# Designing a minibinder for a thioredoxin-like fold protein

The target is a thioredoxin-like fold domain-containing protein from Chloroflexota.

Target sequence: MPVVRVISALGCRPCERVKIRLEEIQGRHPDLVIDHVDMLTDEGVALSARHRIWTLPTLIIDDAIVAEGDVELPDLEAVLGFVPSGS

Starting binder: NKESWKEAVGEQYKILIKQLEDVLEKVKKGKSEIKTEEDAKEFAYSLMQEMENVIRSFKDLSESEREELFEIMMALKLALRKFLREVLKELKQ

In silico complex, binder last:
């Protein structure tokens, strides 16, 4: 399972909503690894420069942006390679 | 006009840097509402949002203009990162 890096900030409401959605997915896929990176750490600034990040949150897998912004649960499942939970 | 984004973004940047410096001075004097690392991070993010709001008002920027704008955003992020390090240093005292 991939490591999902989530670039975020405290006080970012979309970041909190996406975090909750990712935790729900992780409940159904417990081997999903989520690594939260604050945008104002040395690592977060470096990732922002490397990937030219404009939007929070930004999700990165294998050194590529896979999602940006307030992404709804079905779209998050899709970008992570999971079949949306229809039932 | 396209020249107006440089004036608006440049002026907003100066305002945000001034606010950052003023808050840091208050932290050093023990007069700031910033008491924790979390407070400082939330304040820093709010300044980023103010710049993002200005930027969002400009559309149809050329690729060159977008690169100039990104460099200003990175400069702001670096200033905010420096602010956080200085605040954490002060809060430990």
């Amino acid at each position: 399972m991939p490591v999902v890096r989530v670039i975020s900030a405290l006080g970012c409401r979309p970041c909190e909503r996406v975090k909750i959605r990712l935790e729900e997915i992780q409940g159904r896929h417990p081997d999903l690894v989520i690594d939260h990176v604050d945008m104002l750490t040395d690592e977060g600034v470096a990732l922002s420069a490397r990937h030219r990040i404009w939007t929070l949150p930004t999700l990165i897998i294998d050194d590529a942006i896979v999602a940006e912004g307030d992404v709804e649960l079905p779209d998050l499942e899709a970008v992570l390679g999971f079949v949306p939970s229809g039932s | 006009n396209k020249e107006s984004w440089k004036e608006a973004v440049g002026e907003q940047y100066k305002i945000l840097i001034k606010q950052l410096e003023d808050v840091l001075e208050k932290v050093k004097k023990g007069k700031s509402e910033i008491k924790t690392e979390e407070d400082a991070k939330e304040f820093a993010y709010s300044l980023m949002q103010e710049m993002e709001n200005v930027i969002r008002s400009f559309k149809d920027l050329s690729e060159s203009e977008r690169e100039e704008l990104f460099e200003i955003m990175m400069a702001l992020k670096l200033a905010l990162r420096k602010f956080l390090r200085e605040v954490l240093k002060e809060l430990k005292q």

All structures and binding effects here are computed, and only experiments could confirm them.

## Helix 3 and its neighbours

Problem: Is predicted binding impaired by aspartate in place of the binder's Arg66 and lysine in place of Arg85?

Solution: Not at all; it's enhanced, and this design becomes the parent sequence. Asp66 gives up a faint contact with target Trp54, while Lys85 keeps the positive charge and the salt bridge to target Asp42. Elsewhere, binder Tyr45 gains a hydrogen bond to target Asp38 as contacts around target Leu10 rearrange. Neither swap clearly explains the gain.

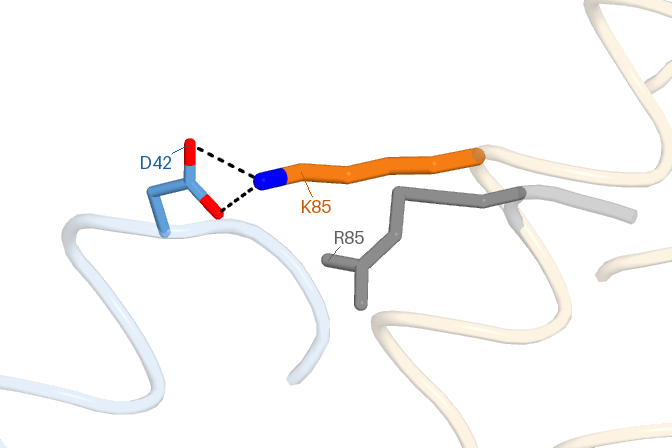
Lysine (orange) in place of binder Arg85 (gray), beside target Asp42 (blue). Dashes in these pictures mark polar contacts in a single prediction; the text follows the consensus of the predictions, so the two can differ.

Problem: Would alanine in place of binder Leu69 and glutamine in place of Lys77 tighten or loosen the modelled grip?

Solution: Tighten it, and both swaps join the parent sequence. Ala69 still touches target Trp54. Lys77 rests against target Met39 and Leu40, whereas Gln77 meets target Val45 and hydrogen-bonds to Ser48 and the Met39 backbone. An amide, which both donates and accepts hydrogen bonds, may suit this spot, though the step doesn't separate the swaps.

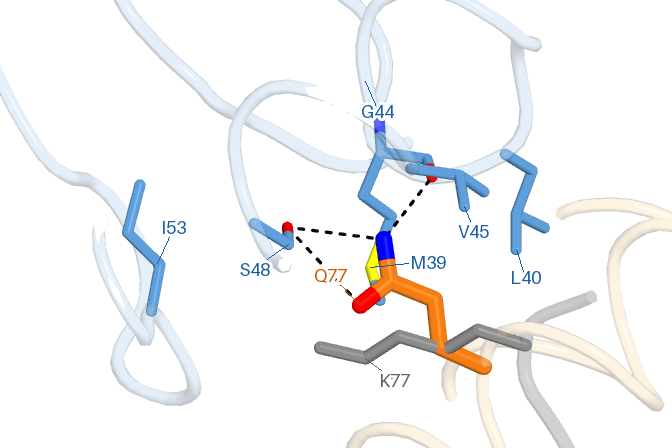
Glutamine in place of binder Lys77, near target Met39, Leu40, Val45 and Ser48.

Problem: Do isoleucine in place of binder Ala44 and proline in place of Met74 reduce predicted affinity?

Solution: Yes, sharply, so the parent sequence stays. Ala44 grazes target Leu40, and Met74 covers target Val45, Ser48 and Ala49. The variant cannot be placed reliably, so its contacts are unknown. Proline may disrupt helix 3, or isoleucine may crowd helix 2.

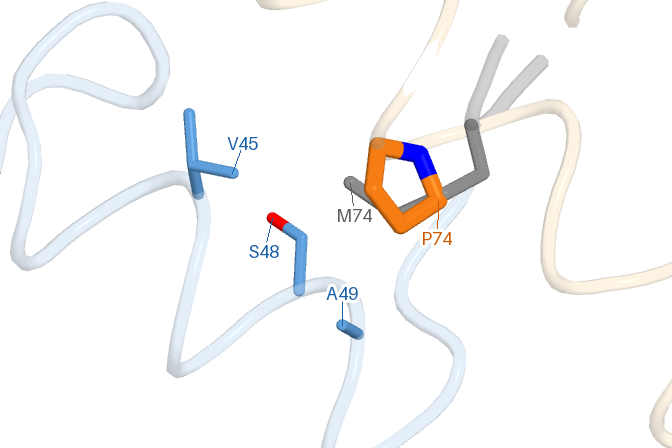
Proline in place of binder Met74, with target Val45, Ser48 and Ala49.

## Beside target Arg52 and Trp54

Problem: Weaker or stronger in the model: the binder with asparagine in place of Phe70 and tyrosine in place of Leu78?

Solution: Much weaker, and both are dropped. Phe70 lies against target Arg52, Ile53 and Trp54; the small, polar Asn70 reaches only Arg52 and Trp54. Tyr78 largely loses leucine's contact with target Val45. Poorer nonpolar packing at either position could be responsible.

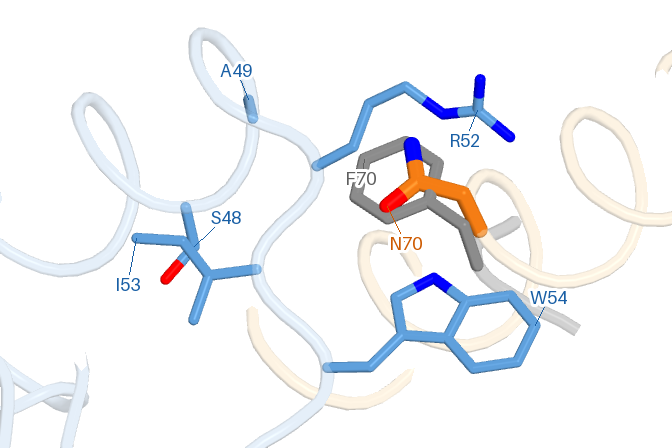
Asparagine in place of binder Phe70, near target Arg52, Ile53 and Trp54.

Problem: Do lysine in place of binder Glu38 and tyrosine in place of Phe70 sacrifice computed binding strength?

Solution: No, it is roughly preserved, and the parent sequence stands. Position 38 touches target Leu10 with either charge. Tyr70, like Asn70, contacts target Arg52 and Trp54 but not Ile53, suggesting that an aromatic ring matters more than the Ile53 contact.

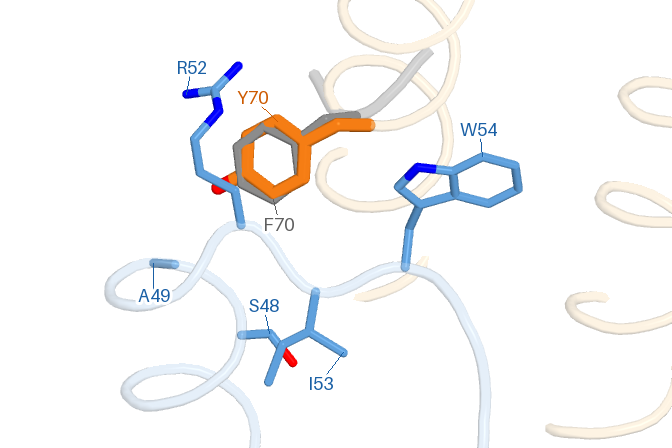
Tyrosine in place of binder Phe70, near target Arg52, Ile53 and Trp54.

## Along helix 2

Problem: Is predicted binding lower or higher with methionine in place of binder Glu42 and asparagine in place of Tyr45?

Solution: Lower, so neither is kept. Met42 adds target Gly11 to the existing Leu10 contact. Tyr45 spans target Ala9, Gly11, Cys12 and Leu56, but Asn45 retains only Ala9 and adds a hydrogen bond to the Leu10 backbone. That bond probably cannot replace the ring's broad packing.

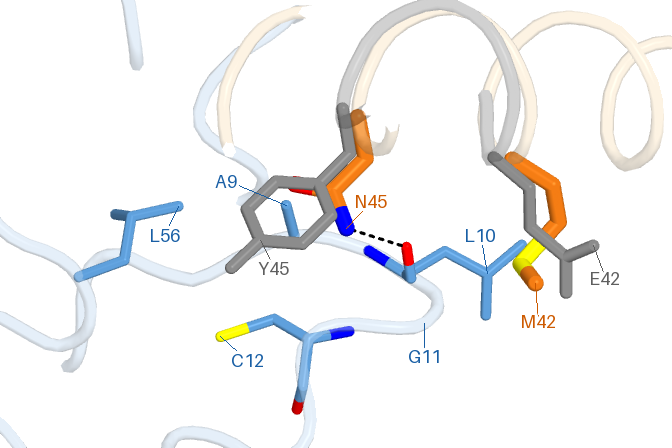
Asparagine in place of binder Tyr45 and methionine in place of Glu42, with target Ala9 to Cys12 and Leu56.

Problem: Is modelled binding impaired by methionine in place of both Glu38 and Lys41 on the binder?

Solution: No, it's preserved, and the parent sequence is unchanged. Both positions still touch target Leu10, and Met41 also reaches target Asp38. Extra hydrophobic surface here appears to add little.

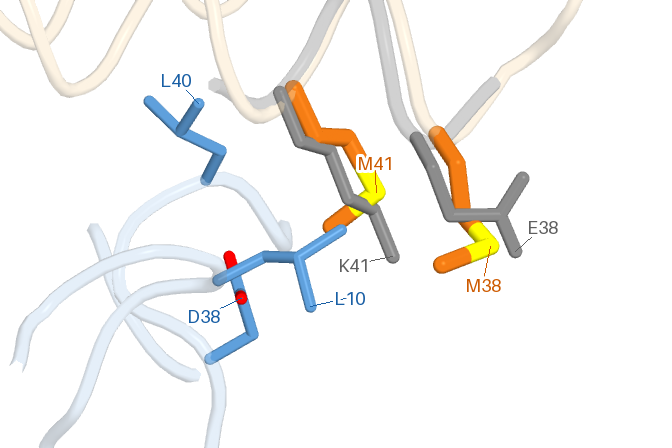
Methionine in place of binder Lys41 and Glu38, near target Leu10, Asp38 and Leu40.

Problem: Would leucine in place of binder Glu52 and lysine in place of Glu67 tighten or loosen the predicted grip?

Solution: Loosen it greatly, and both are discarded. Glu52 sits against target Trp54, which Leu52 only brushes. Binder Ala69 also loses that tryptophan, although binder Arg56 gains a hydrogen bond to its backbone. Position 67 hardly touches target Arg52 either way, but lysine brings a like charge near it. Disturbed packing and repulsion are both plausible causes.

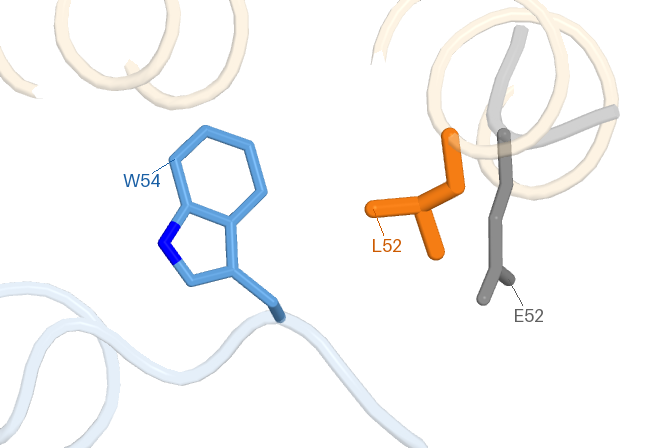
Leucine in place of binder Glu52, beside target Trp54.

Problem: Do tyrosine in place of binder Glu42 and glutamine in place of Met48 reduce expected affinity?

Solution: No, they leave it about as is, and the parent sequence stays. Tyr42 reaches target Gly11 as well as Leu10, with no evident benefit. Gln48, similar in length to methionine, keeps the contact with target Met39.

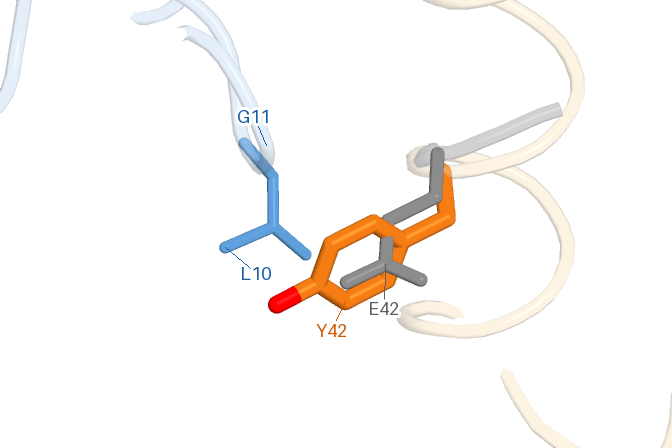
Tyrosine in place of binder Glu42, with target Leu10 and Gly11.

## The target's Leu10 and Trp54 loops

Problem: Weaker or stronger by prediction: the binder with glutamine in place of both Glu42 and Phe70?

Solution: Far weaker, so neither is adopted. Glu42 touches target Leu10, and Phe70 meets target Arg52, Ile53 and Trp54, but the variant yields no dependable bound structure to compare. Since position 42 tolerates tyrosine, losing the ring at 70 is the likelier cause.

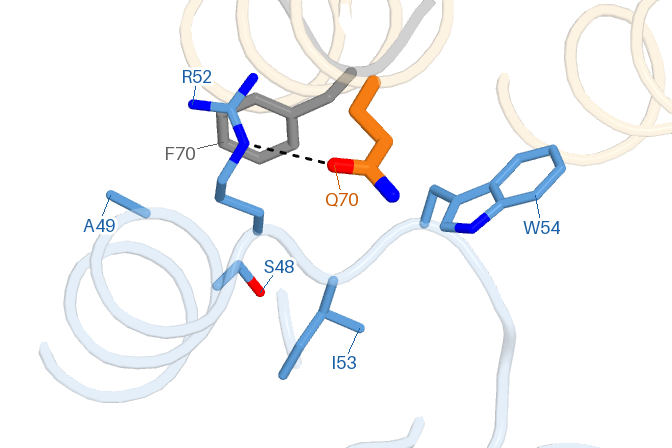
Glutamine in place of binder Phe70, with target Arg52, Ile53 and Trp54.

Problem: Do arginine in place of binder Glu42 and alanine in place of Leu80 sacrifice predicted binding strength?

Solution: No, it improves, and both enter the parent sequence. Position 42 still lies against target Leu10, and position 80 still only grazes target Leu40. Binder Lys41 gains a contact with target Asp38. Exchanging negative charge for positive may suit that acidic neighbour, but the contacts don't settle the cause.

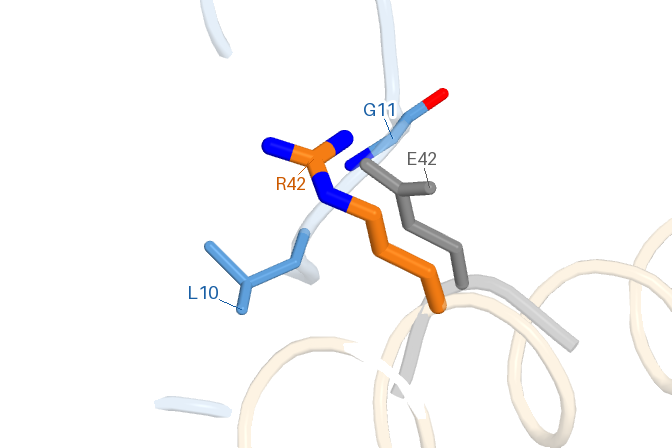
Arginine in place of binder Glu42, with target Leu10 and Gly11.

Problem: Is computed binding lower or higher with tyrosine in place of binder Arg56 and glutamine in place of Glu67?

Solution: Lower, and the parent sequence stands. Tyr56 keeps the contact with target Trp54 but loses arginine's hydrogen bond to target Thr55. Gln67 turns a salt bridge with target Arg52 into a hydrogen bond. Either polar loss could explain the decline.

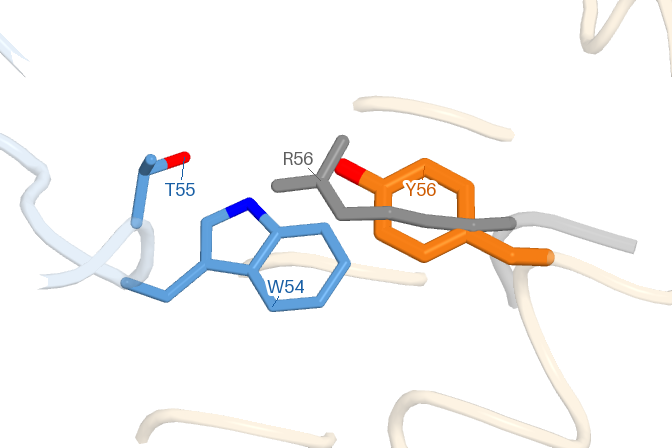
Tyrosine in place of binder Arg56, beside target Trp54 and Thr55.

## Around the target's Met39 to Asp42

Problem: Is predicted binding impaired by isoleucine in place of binder Arg81 and methionine in place of Lys85?

Solution: Yes, impaired, so both are dropped. Ile81 still touches target Leu40, Thr41 and Val45, but loses the hydrogen bond to the Leu40 backbone and the salt bridge to target Asp42. Met85 loses the other bridge to Asp42 and finds no stable partner. Packing alone seems a poor substitute for charge pairing here.

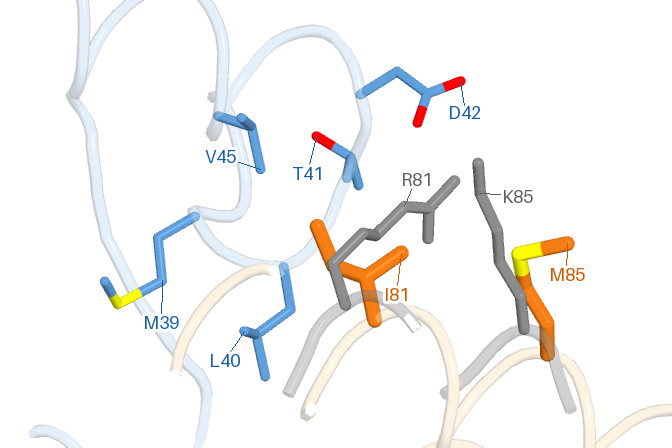
Isoleucine in place of binder Arg81 and methionine in place of Lys85, near target Leu40, Thr41, Asp42 and Val45.

Problem: Would serine in place of binder Thr36 and phenylalanine in place of Tyr45 tighten or loosen the modelled grip?

Solution: Neither, likely, and the parent sequence is retained. Position 36, in a loop, makes no lasting target contact either way. Phe45 matches tyrosine's contacts with target Ala9, Gly11, Cys12, Met39 and Leu56, so the hydroxyl appears dispensable.

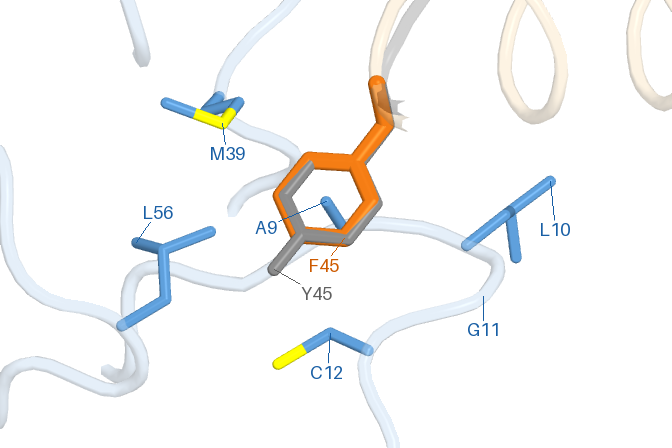
Phenylalanine in place of binder Tyr45, with target Ala9 to Cys12, Met39 and Leu56.

Problem: Do leucine in place of binder Lys41 and glycine in place of Ala44 reduce computed affinity?

Solution: No, it stays about level, and neither is carried forward. Leu41 keeps target Leu10 and trades target Asp38 for Leu40, which Gly44, like alanine, only skims. Binder Ala80 gains packing while Met48 and Leu78 lose theirs, so the changes may cancel.

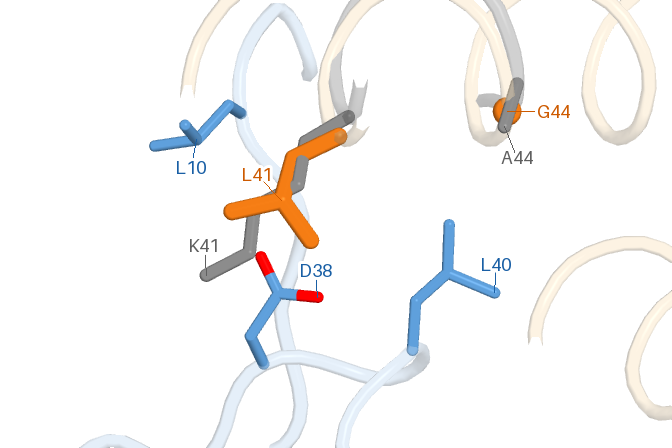
Leucine in place of binder Lys41 and glycine in place of Ala44, near target Leu10, Asp38 and Leu40.

Problem: Weaker or stronger in the model: the binder with glycine in place of Phe70 and methionine in place of Leu84?

Solution: Weaker, so the parent sequence stays. Met84 preserves leucine's contact with target Leu40. Gly70, lacking a side chain, loses target Arg52 and scarcely reaches Trp54, which again points to the missing ring.

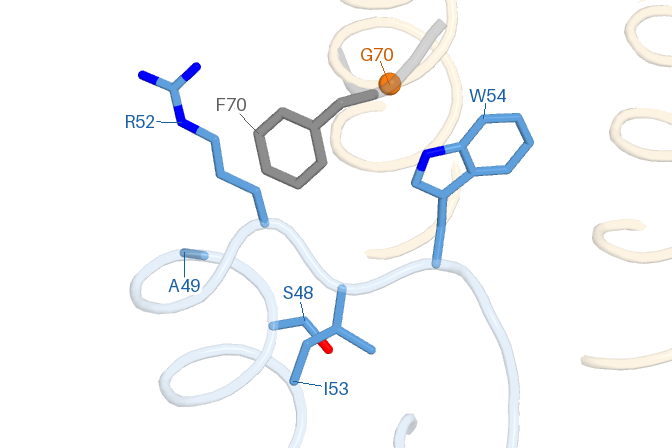
Glycine in place of binder Phe70, near target Arg52, Ile53 and Trp54.

## The whole interface

The best design has aspartate in place of Arg66, lysine in place of Arg85, alanine in place of Leu69 and Leu80, glutamine in place of Lys77, and arginine in place of Glu42. It is predicted to bind far better than the start, with a confidently modelled interface.

Final binder: NKESWKEAVGEQYKILIKQLEDVLEKVKKGKSEIKTEEDAKRFAYSLMQEMENVIRSFKDLSESEDEEAFEIMMALQLAARKFLKEVLKELKQ

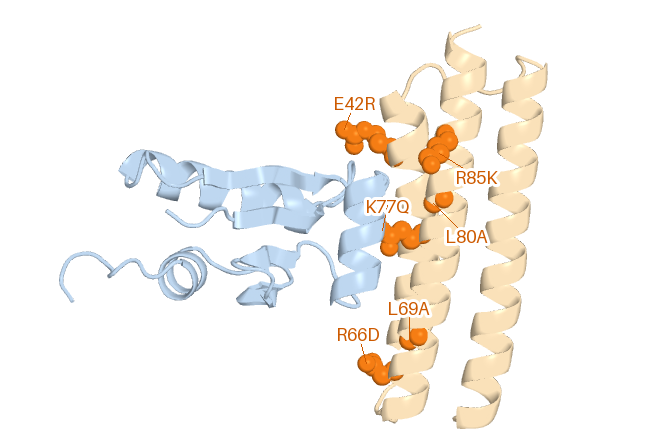
The final complex, with the target pale blue, the binder pale orange and side chains that differ from the start as orange spheres.

Because every step pairs two swaps, preferences at single positions are inferences. The predictions favor an aromatic ring, phenylalanine or tyrosine, at binder position 45 against the target's Ala9 to Cys12 loop, and another at 70 against target Arg52 and Trp54. They also favor matched polar partners on the binder: positive charges at 81 and 85 for target Asp42, Glu67 for target Arg52, Arg56 for target Thr55, and Gln77 for target Ser48 and the Met39 backbone. The binder's packing residues Glu52, Met74 and Leu78 seem worth keeping, while positions 38, 41, 42 and 48 accept some variety.

The predictions disfavor small or polar replacements for either ring, proline within helix 3, removing the positive charges beside target Asp42, and neutralizing or reversing the negative charge facing target Arg52.